User: How does a small protein grip a surface where exposed hydrophobic side chains sit among acidic ones, which are costly to take out of water? The target is a response regulator receiver domain-containing protein from Alphaproteobacteria, and the design is an 80-residue minibinder.

Target: MTQSILVAEDEMIVAYDLRDTVEEAGYRVEGPHAGISAAMFAFQKERPDLAILDVQLNDGMVFEFAAKLAEQGVPIIFHSGLHTHEEIAERFPGARTLEKPCPPAEMLDAVNDVLARAA

Starting binder: SRKYMRKMVRVIEQVEKELKKEGLPGNEELIELLKKLEKAIEEVFLKGKSKKPANKYAKELSKYEDFRNIKKQVEYLLSQ

This is the structural model for those sequences.
């Protein structure tokens, strides 16, 4: 039915732009969450079908949270500013990474592709 | 394009509402900057005015942690 996407991003304009983009495509958005704590709480209440994560949030780096999502089979798209590319490739070899700023069409292509592969 | 400009204005307005609902000290200053940015963006796309005011307000906003990438986002928008 309607698939859910967890969005963790602490930059307000980026966060709400991302929510709008994803919702206009017909997905339900959980978030945006500015911190790992809020994102973790939401994840514990309901497993999302996909997570879009900034690497750095207002309460730290997302990699431990991302590992928990991966353990539960939740596909991950990292929405990264820079310099974390090698860590992502090493720790999450199957994850998709998109560089900020990401055009809406490119983000939706990644979301659709990742969700189609998980199905 | 005007469609992408309208989306960004809508997003900026949503952030203004969230800051007002939050009610923290300093949020009124941020809201005022966001309103100025919003108007400056509209003047570029609707009236053909200079991009300089929009870039100025984006630079001011980028001094705040929650808006650290706003300058890049505005530059992308204005290039469309």

Reply: In general, it has to cover the hydrophobic groups while leaving each charge either a partner or access to water. All structures and outcomes here come from comparing computed models, and none is measured. Each trial is judged against the parent, the best design up to that point.

User: Arg10, in the binder's first helix, forms salt bridges with the target's Asp20 and Glu24. How would affinity compare with lysine in place of Arg10?

Reply: Predicted affinity is comparable, and the parent stays. Lys10 finds no steady partner, but binder Lys7 gains a salt bridge to target Asp20, which may compensate.

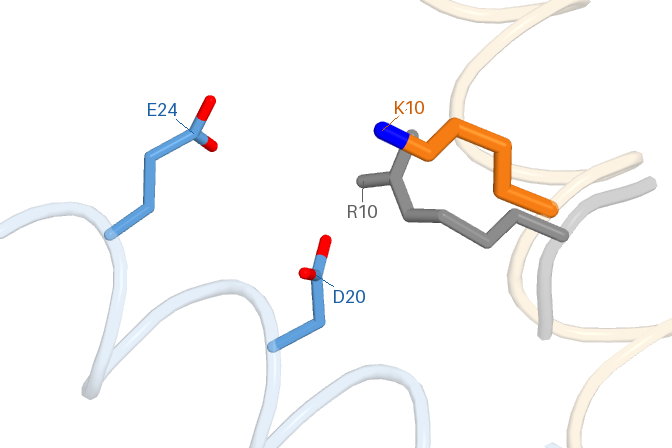
Lysine in place of Arg10 near target Asp20 and Glu24, with the old side chain gray, the new one orange and target residues blue. Dashes in these pictures mark polar contacts in a single prediction; the text goes by what most predictions agree on, which may be fewer bonds.

User: Binder Lys7 contacts target Asp17, Asp20 and Thr21, binder Ile12 rests on target Ile13, and binder Arg68 pairs with target Asp10, Glu11 and Asp54. What is expected from leucine in place of Lys7, threonine in place of Ile12 and lysine in place of Arg68?

Reply: Predicted binding is greatly diminished, so the changes are dropped. No reliable bound arrangement emerges. Lost charge pairing and hydrophobic contact could both matter, but no single change can be blamed.

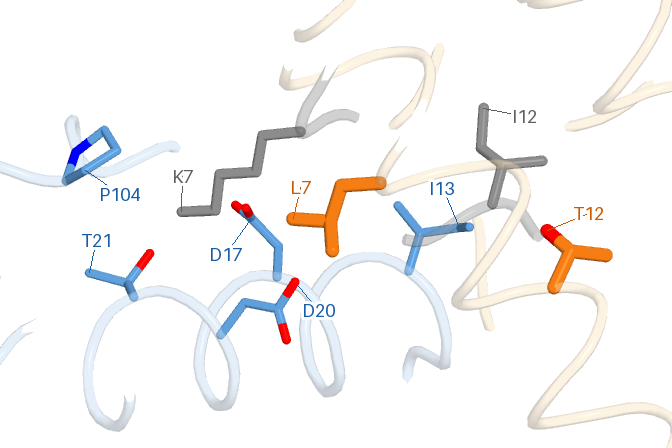
Leucine in place of Lys7 and threonine in place of Ile12, overlaid on the parent's pose near target Ile13, Asp17, Asp20 and Thr21.

User: In the binder's first helix, Val11 lies against target Ile13, Tyr16 and Asp17, and Leu19 against target Met12. What follows from alanine in place of Val11, isoleucine in place of Leu19 and glycine in place of the salt-bridging Arg10?

Reply: Weaker engagement is predicted, and the parent stays. The binder's placement is uncertain. Alanine fills less space, isoleucine changes the shape and glycine tends to loosen helices, so any of them might contribute.

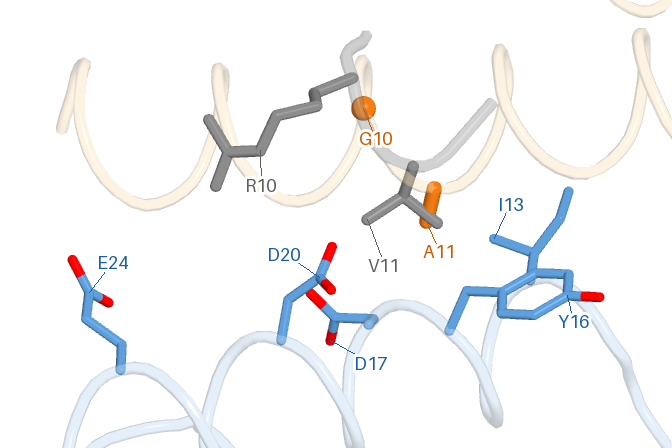
Alanine in place of Val11 and glycine in place of Arg10, near target Ile13, Tyr16, Asp17, Asp20 and Glu24.

User: Binder Met8 grazes target Ile13 and Asp17, while binder Leu19 and Tyr76 meet target Met12 and Pro103, respectively. Would histidine in place of Met8, tryptophan in place of Leu19 and valine in place of Tyr76 raise or lower binding?

Reply: They are predicted to lower it sharply, and none is kept. The model settles on no trustworthy complex, so poorer hydrophobic fit is only a guess.

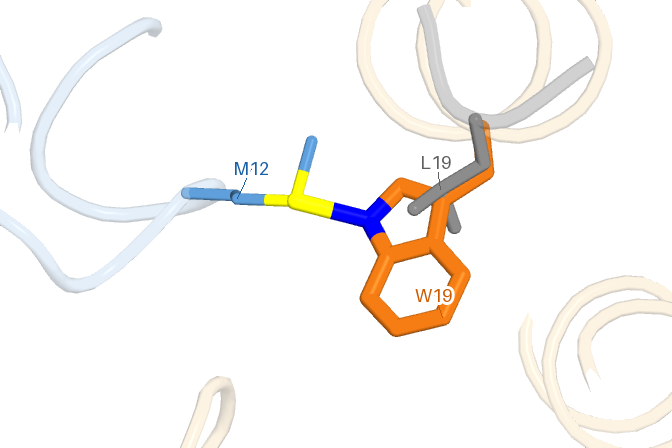
Tryptophan in place of Leu19, beside target Met12.

User: Phe67, in a binder loop, sits against the target's Met12 and Ile13. Imagine glutamine in place of Phe67.

Reply: Computed affinity is lower, so phenylalanine stays. Glutamine only brushes target Glu11, Met12 and Ile13. Binder Asp66 loses its backbone hydrogen bond to target Met12, and binder Arg68 its salt bridge to target Asp54. The ring probably both covers the hydrophobic patch and positions its neighbors.

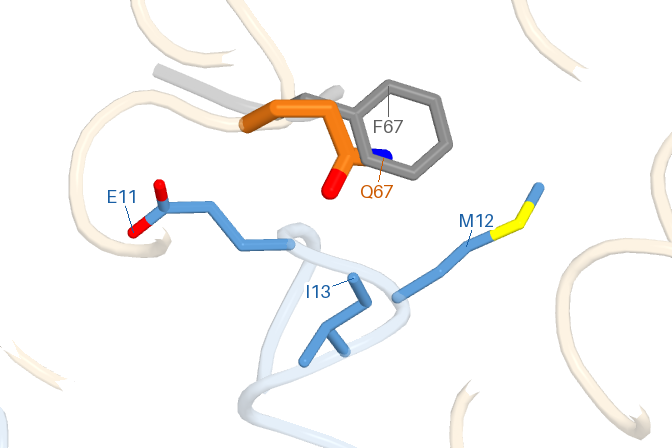
Glutamine in place of Phe67, near target Glu11, Met12 and Ile13.

User: Arg68 begins the binder's fourth helix, bridging target Asp10, Glu11 and Asp54. What is the expected outcome of threonine in place of Arg68?

Reply: Much poorer binding is expected, and the parent is retained. There is no dependable pose to inspect. This parent may rely on those salt bridges, or branched threonine may fit poorly here.

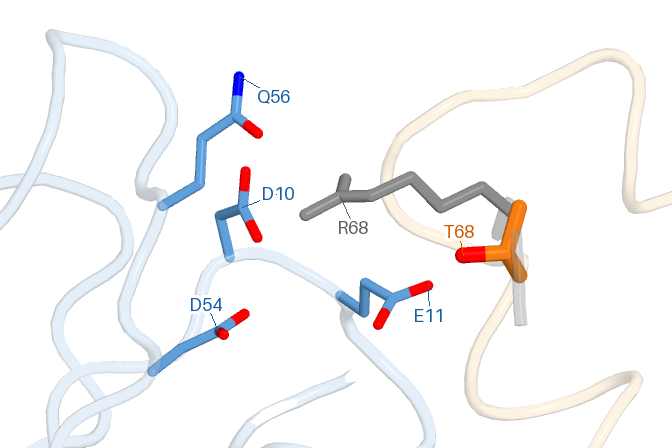
Threonine in place of Arg68, overlaid on the parent's pose near target Asp10, Glu11, Asp54 and Gln56.

User: Next door, binder Asn69 presses against target Glu11 and hydrogen-bonds to it through backbone and side chain. Predict the consequence of serine in place of Asn69.

Reply: Modelled engagement is stronger, and this becomes the parent. Serine keeps the hydrogen bonds without the packing. Binder Lys72 and Gln73 now reach target Pro101, with Gln73 easing off target Val14. A smaller side chain may satisfy the carboxylate with less crowding.

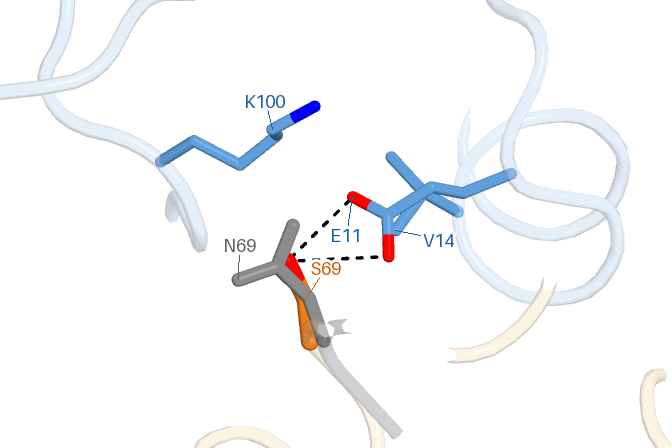
Serine in place of Asn69, near target Glu11, Val14 and Lys100.

User: Binder Val11 and Ile70 both contact target Ile13, and the binder loop's Glu65 skims target Glu11. Which way would binding move with arginine in place of Val11, arginine in place of Glu65 and leucine in place of Ile70?

Reply: Far down, by the prediction, so the parent stands. Arg11 pairs with target Asp17 but abandons Ile13 and Tyr16. Arg65 pairs with target Asp10 and reaches Gln56 and the Leu57 backbone, while Leu70 still meets target Ile13. Binder Lys7 loses its bonds to target Asp17 and Thr21. The new salt bridges apparently cannot repay the losses, though the changes' effects are not separable.

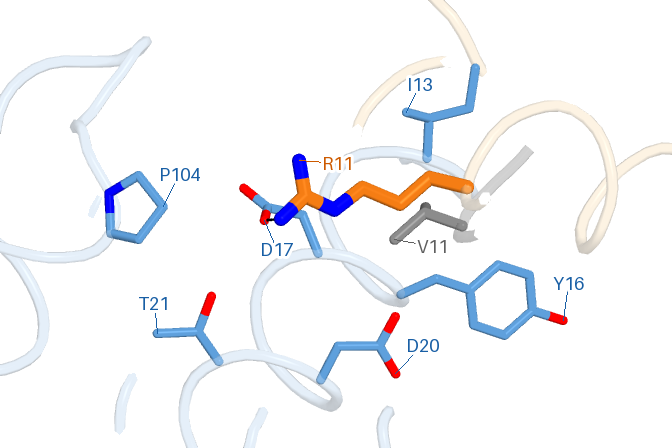
Arginine in place of Val11, near target Ile13, Tyr16, Asp17, Asp20 and Thr21.

User: Consider only threonine in place of Ile70, the fourth-helix residue lying against target Ile13. How would affinity compare?

Reply: Predicted affinity is higher, and the change carries forward. Thr70 makes only faint contact with target Glu11 and Ile13, and binder Val15 loses its packing against target Tyr16. These contacts do not explain the gain, though a small polar group might suit the acidic neighborhood.

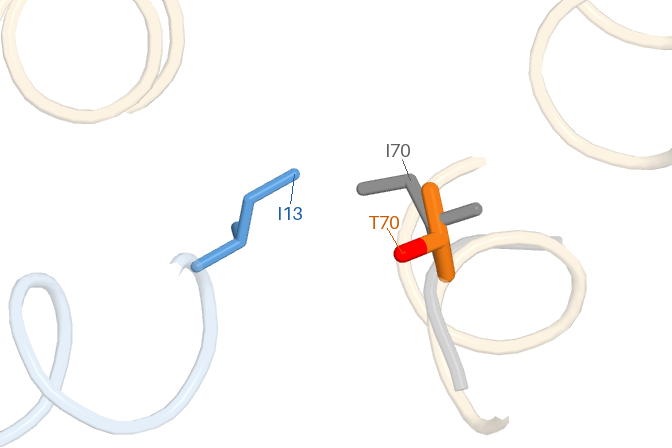
Threonine in place of Ile70, beside target Ile13.

User: Binder Lys3 has no steady partner, while binder Tyr4 and Tyr76 rest on target Pro104 and Pro103, respectively. What is expected from arginine in place of Lys3, leucine in place of Tyr4 and tryptophan in place of Tyr76?

Reply: Improved binding is predicted, and all three enter the parent. Arg3 forms a salt bridge with target Glu24, Leu4 just grazes target Pro104, and Trp76 spreads across target Pro101, Pro103 and Pro104. Binder Lys7 also adds contacts with target Asp17, Asp20 and Thr21. Broad aromatic faces generally suit proline rings, but the credit belongs to the set.

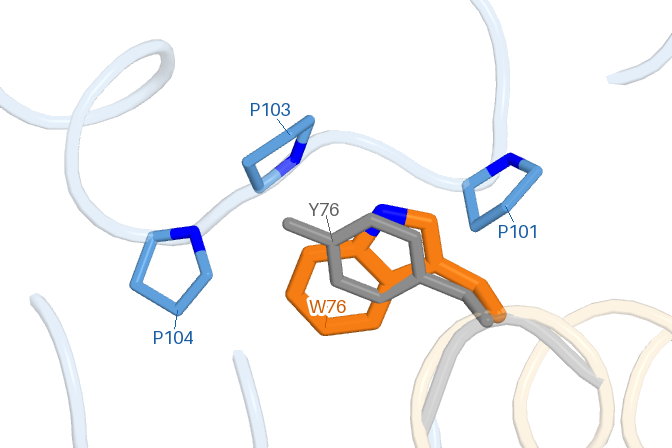
Tryptophan in place of Tyr76, near target Pro101, Pro103 and Pro104.

User: What happens to engagement with glycine in place of Arg3, which now pairs with target Glu24?

Reply: Essentially no change is predicted, and Arg3 stays. The salt bridge disappears, suggesting that this pairing near the binder's tip adds little, perhaps because water competes for both charges.

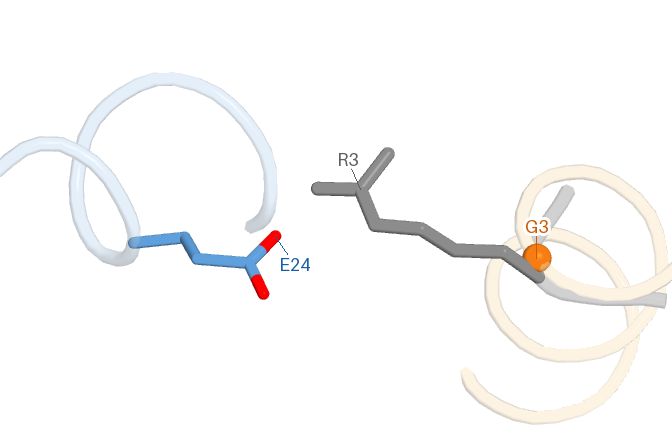
Glycine in place of Arg3, near target Glu24.

User: Leu34, in the binder's second helix, only just reaches target Ile13. Would valine in place of Leu34 raise or lower binding?

Reply: Neither, according to the prediction, so leucine remains. The shorter valine has no steady target contact, but there is probably little to lose here.

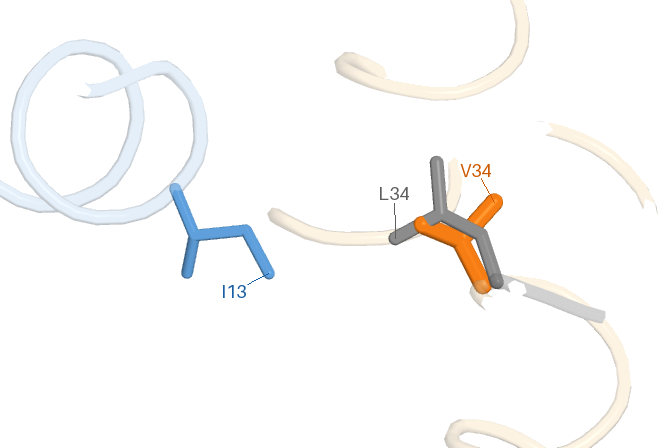
Valine in place of Leu34, near target Ile13.

User: Binder Arg68 still bridges target Asp10, Glu11 and Asp54, and lies near the like charge of target Lys100. Imagine serine in place of Arg68.

Reply: Computed affinity is roughly unchanged, and the parent keeps arginine. Serine gives up the salt bridges but hydrogen-bonds to target Glu11 through backbone and side chain. Given threonine's large predicted loss, either unbranched serine fits better or this parent depends less on those bridges. The parents differ, so the question stays open.

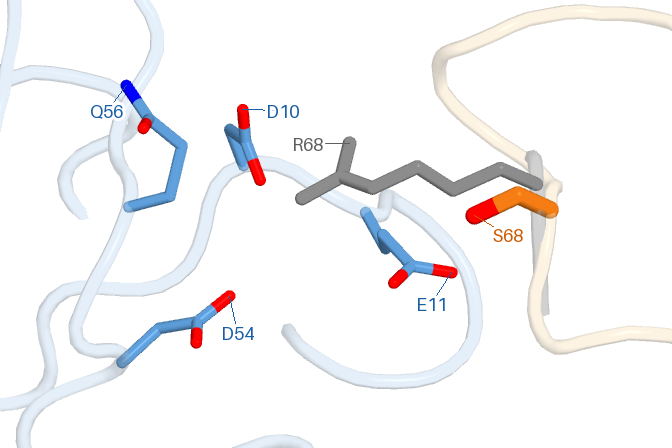
Serine in place of Arg68, near target Asp10, Glu11, Asp54 and Gln56.

User: Binder Ser69 hydrogen-bonds to target Glu11. What is the expected result of threonine in place of Ser69?

Reply: Binding is expected to be about the same, and serine stays. Threonine preserves the hydrogen bonds and adds packing against Glu11. Packing itself therefore seems harmless, and the advantage over asparagine may lie in the geometry of a short hydroxyl side chain.

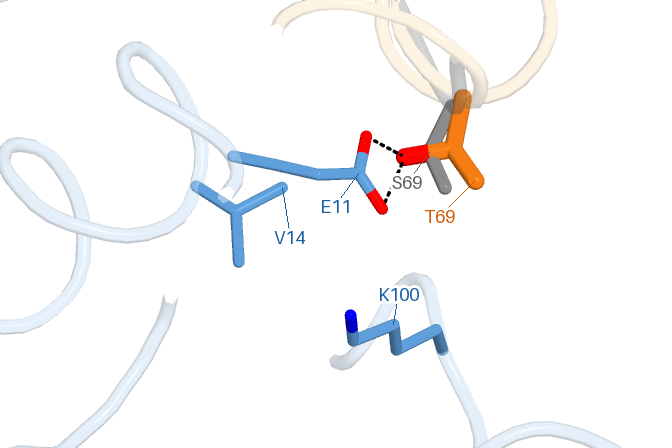
Threonine in place of Ser69, near target Glu11, Val14 and Lys100.

User: Gln73, in the binder's fourth helix, lightly touches target Ile13, Val14, Asp17 and Pro101. Predict the effect of valine in place of Gln73.

Reply: Modelled engagement holds level, leaving the parent as it is. Valine only skims target Val14 and Pro101, so neither side chain appears to bear much load.

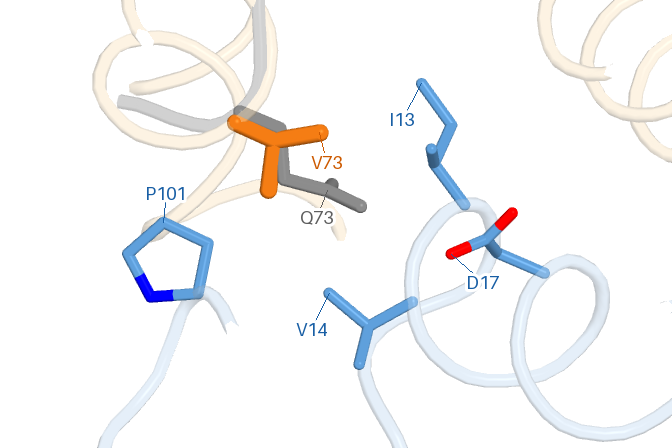
Valine in place of Gln73, near target Ile13, Val14, Asp17 and Pro101.

User: Binder Phe67 covers target Met12 and Ile13. Would binding rise or fall with isoleucine in place of Phe67?

Reply: It is predicted to fall steeply, and the change is dropped. Isoleucine still contacts both residues, but binder Arg68 loses its backbone hydrogen bond to target Glu11 and its salt bridge to Asp54, and binder Met8 slips off target Ile13. Taken with the glutamine result, this suggests the ring's shape matters beyond its hydrophobicity.

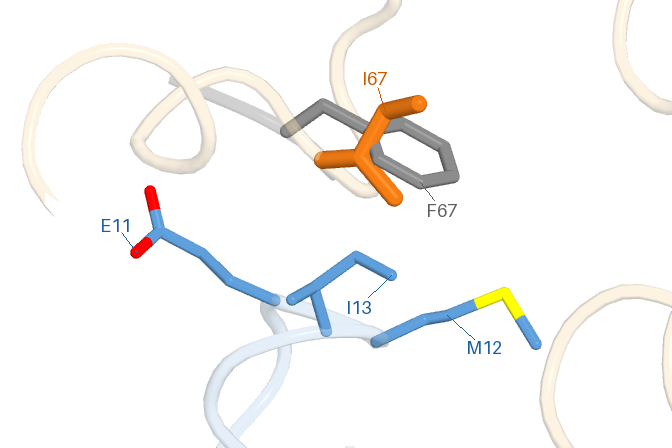
Isoleucine in place of Phe67, near target Glu11, Met12 and Ile13.

User: Binder Leu19 also lies against target Met12. How would affinity compare with histidine in place of Leu19?

Reply: Predicted affinity is far lower, so leucine stays. Histidine still meets Met12, but binder Arg3 and Lys7 lose their salt bridges to target Glu24 and Asp20, respectively. A polar ring may suit this spot poorly and disturb how the whole helix sits.

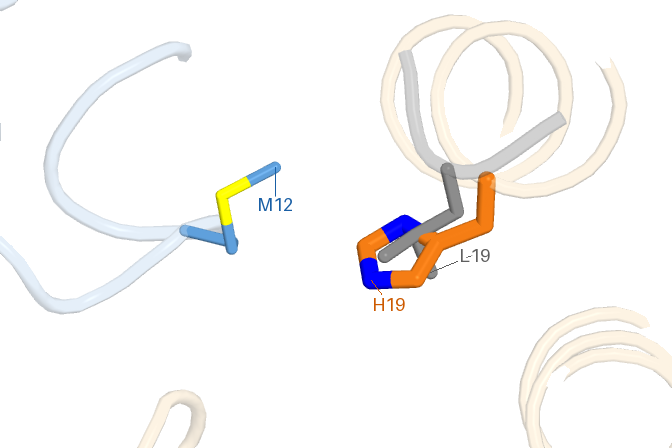
Histidine in place of Leu19, beside target Met12.

User: The binder loop's Asp66 shares a backbone hydrogen bond with target Met12. What is expected from asparagine in place of Asp66?

Reply: Predicted binding is about the same, and the parent is kept. The bond survives, presumably because it uses only main-chain atoms and needs no side-chain charge.

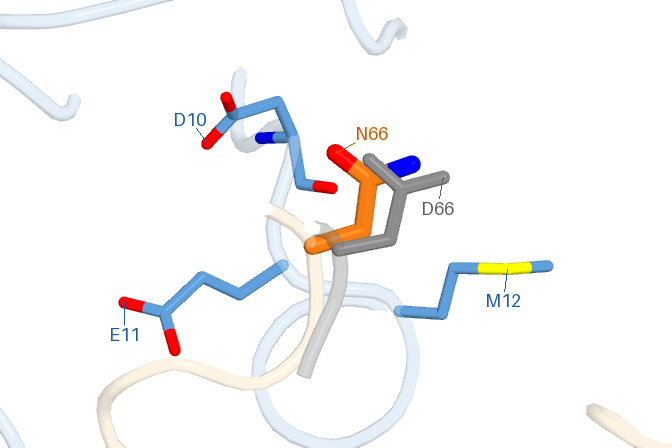
Asparagine in place of Asp66, near target Asp10, Glu11 and Met12.

User: Which design is best overall?

Reply: It has arginine in place of Lys3, leucine in place of Tyr4, serine in place of Asn69, threonine in place of Ile70 and tryptophan in place of Tyr76. Its predicted binding is far better than the starting binder's, and its interface is modelled with confidence.

Final binder: SRRLMRKMVRVIEQVEKELKKEGLPGNEELIELLKKLEKAIEEVFLKGKSKKPANKYAKELSKYEDFRSTKKQVEWLLSQ

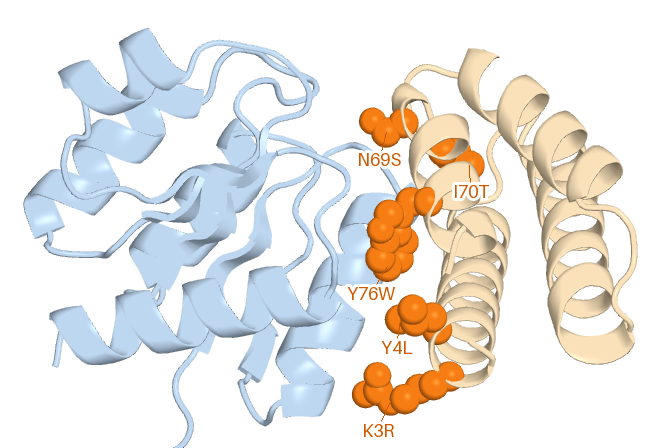
The final complex, with the target pale blue, the binder pale orange and side chains that differ from the start as orange spheres.

User: What does this target want from a binder?

Reply: The predictions favor well-shaped hydrophobic cover over target Met12, Ile13 and Tyr16. On the binder, that means an aromatic ring at position 67 and leucine at 19, supported by Val11 and Val15, although neither valine is tested alone. Beside target Glu11, they favor short hydroxyl side chains: serine or threonine at binder position 69, and threonine at 70. The best design also sets Lys7 against target Asp17 and Asp20 and lays Trp76 over the target's prolines, though the evidence for both comes from grouped changes.

Binder positions 3, 10, 34, 66 and 73 tolerate the single changes tried. Position 68 needs care, since serine matches arginine in one parent while threonine is very costly in another. The predictions argue against glutamine or isoleucine at 67, against histidine at 19 and, more tentatively, against giving up central hydrophobic packing for extra salt bridges.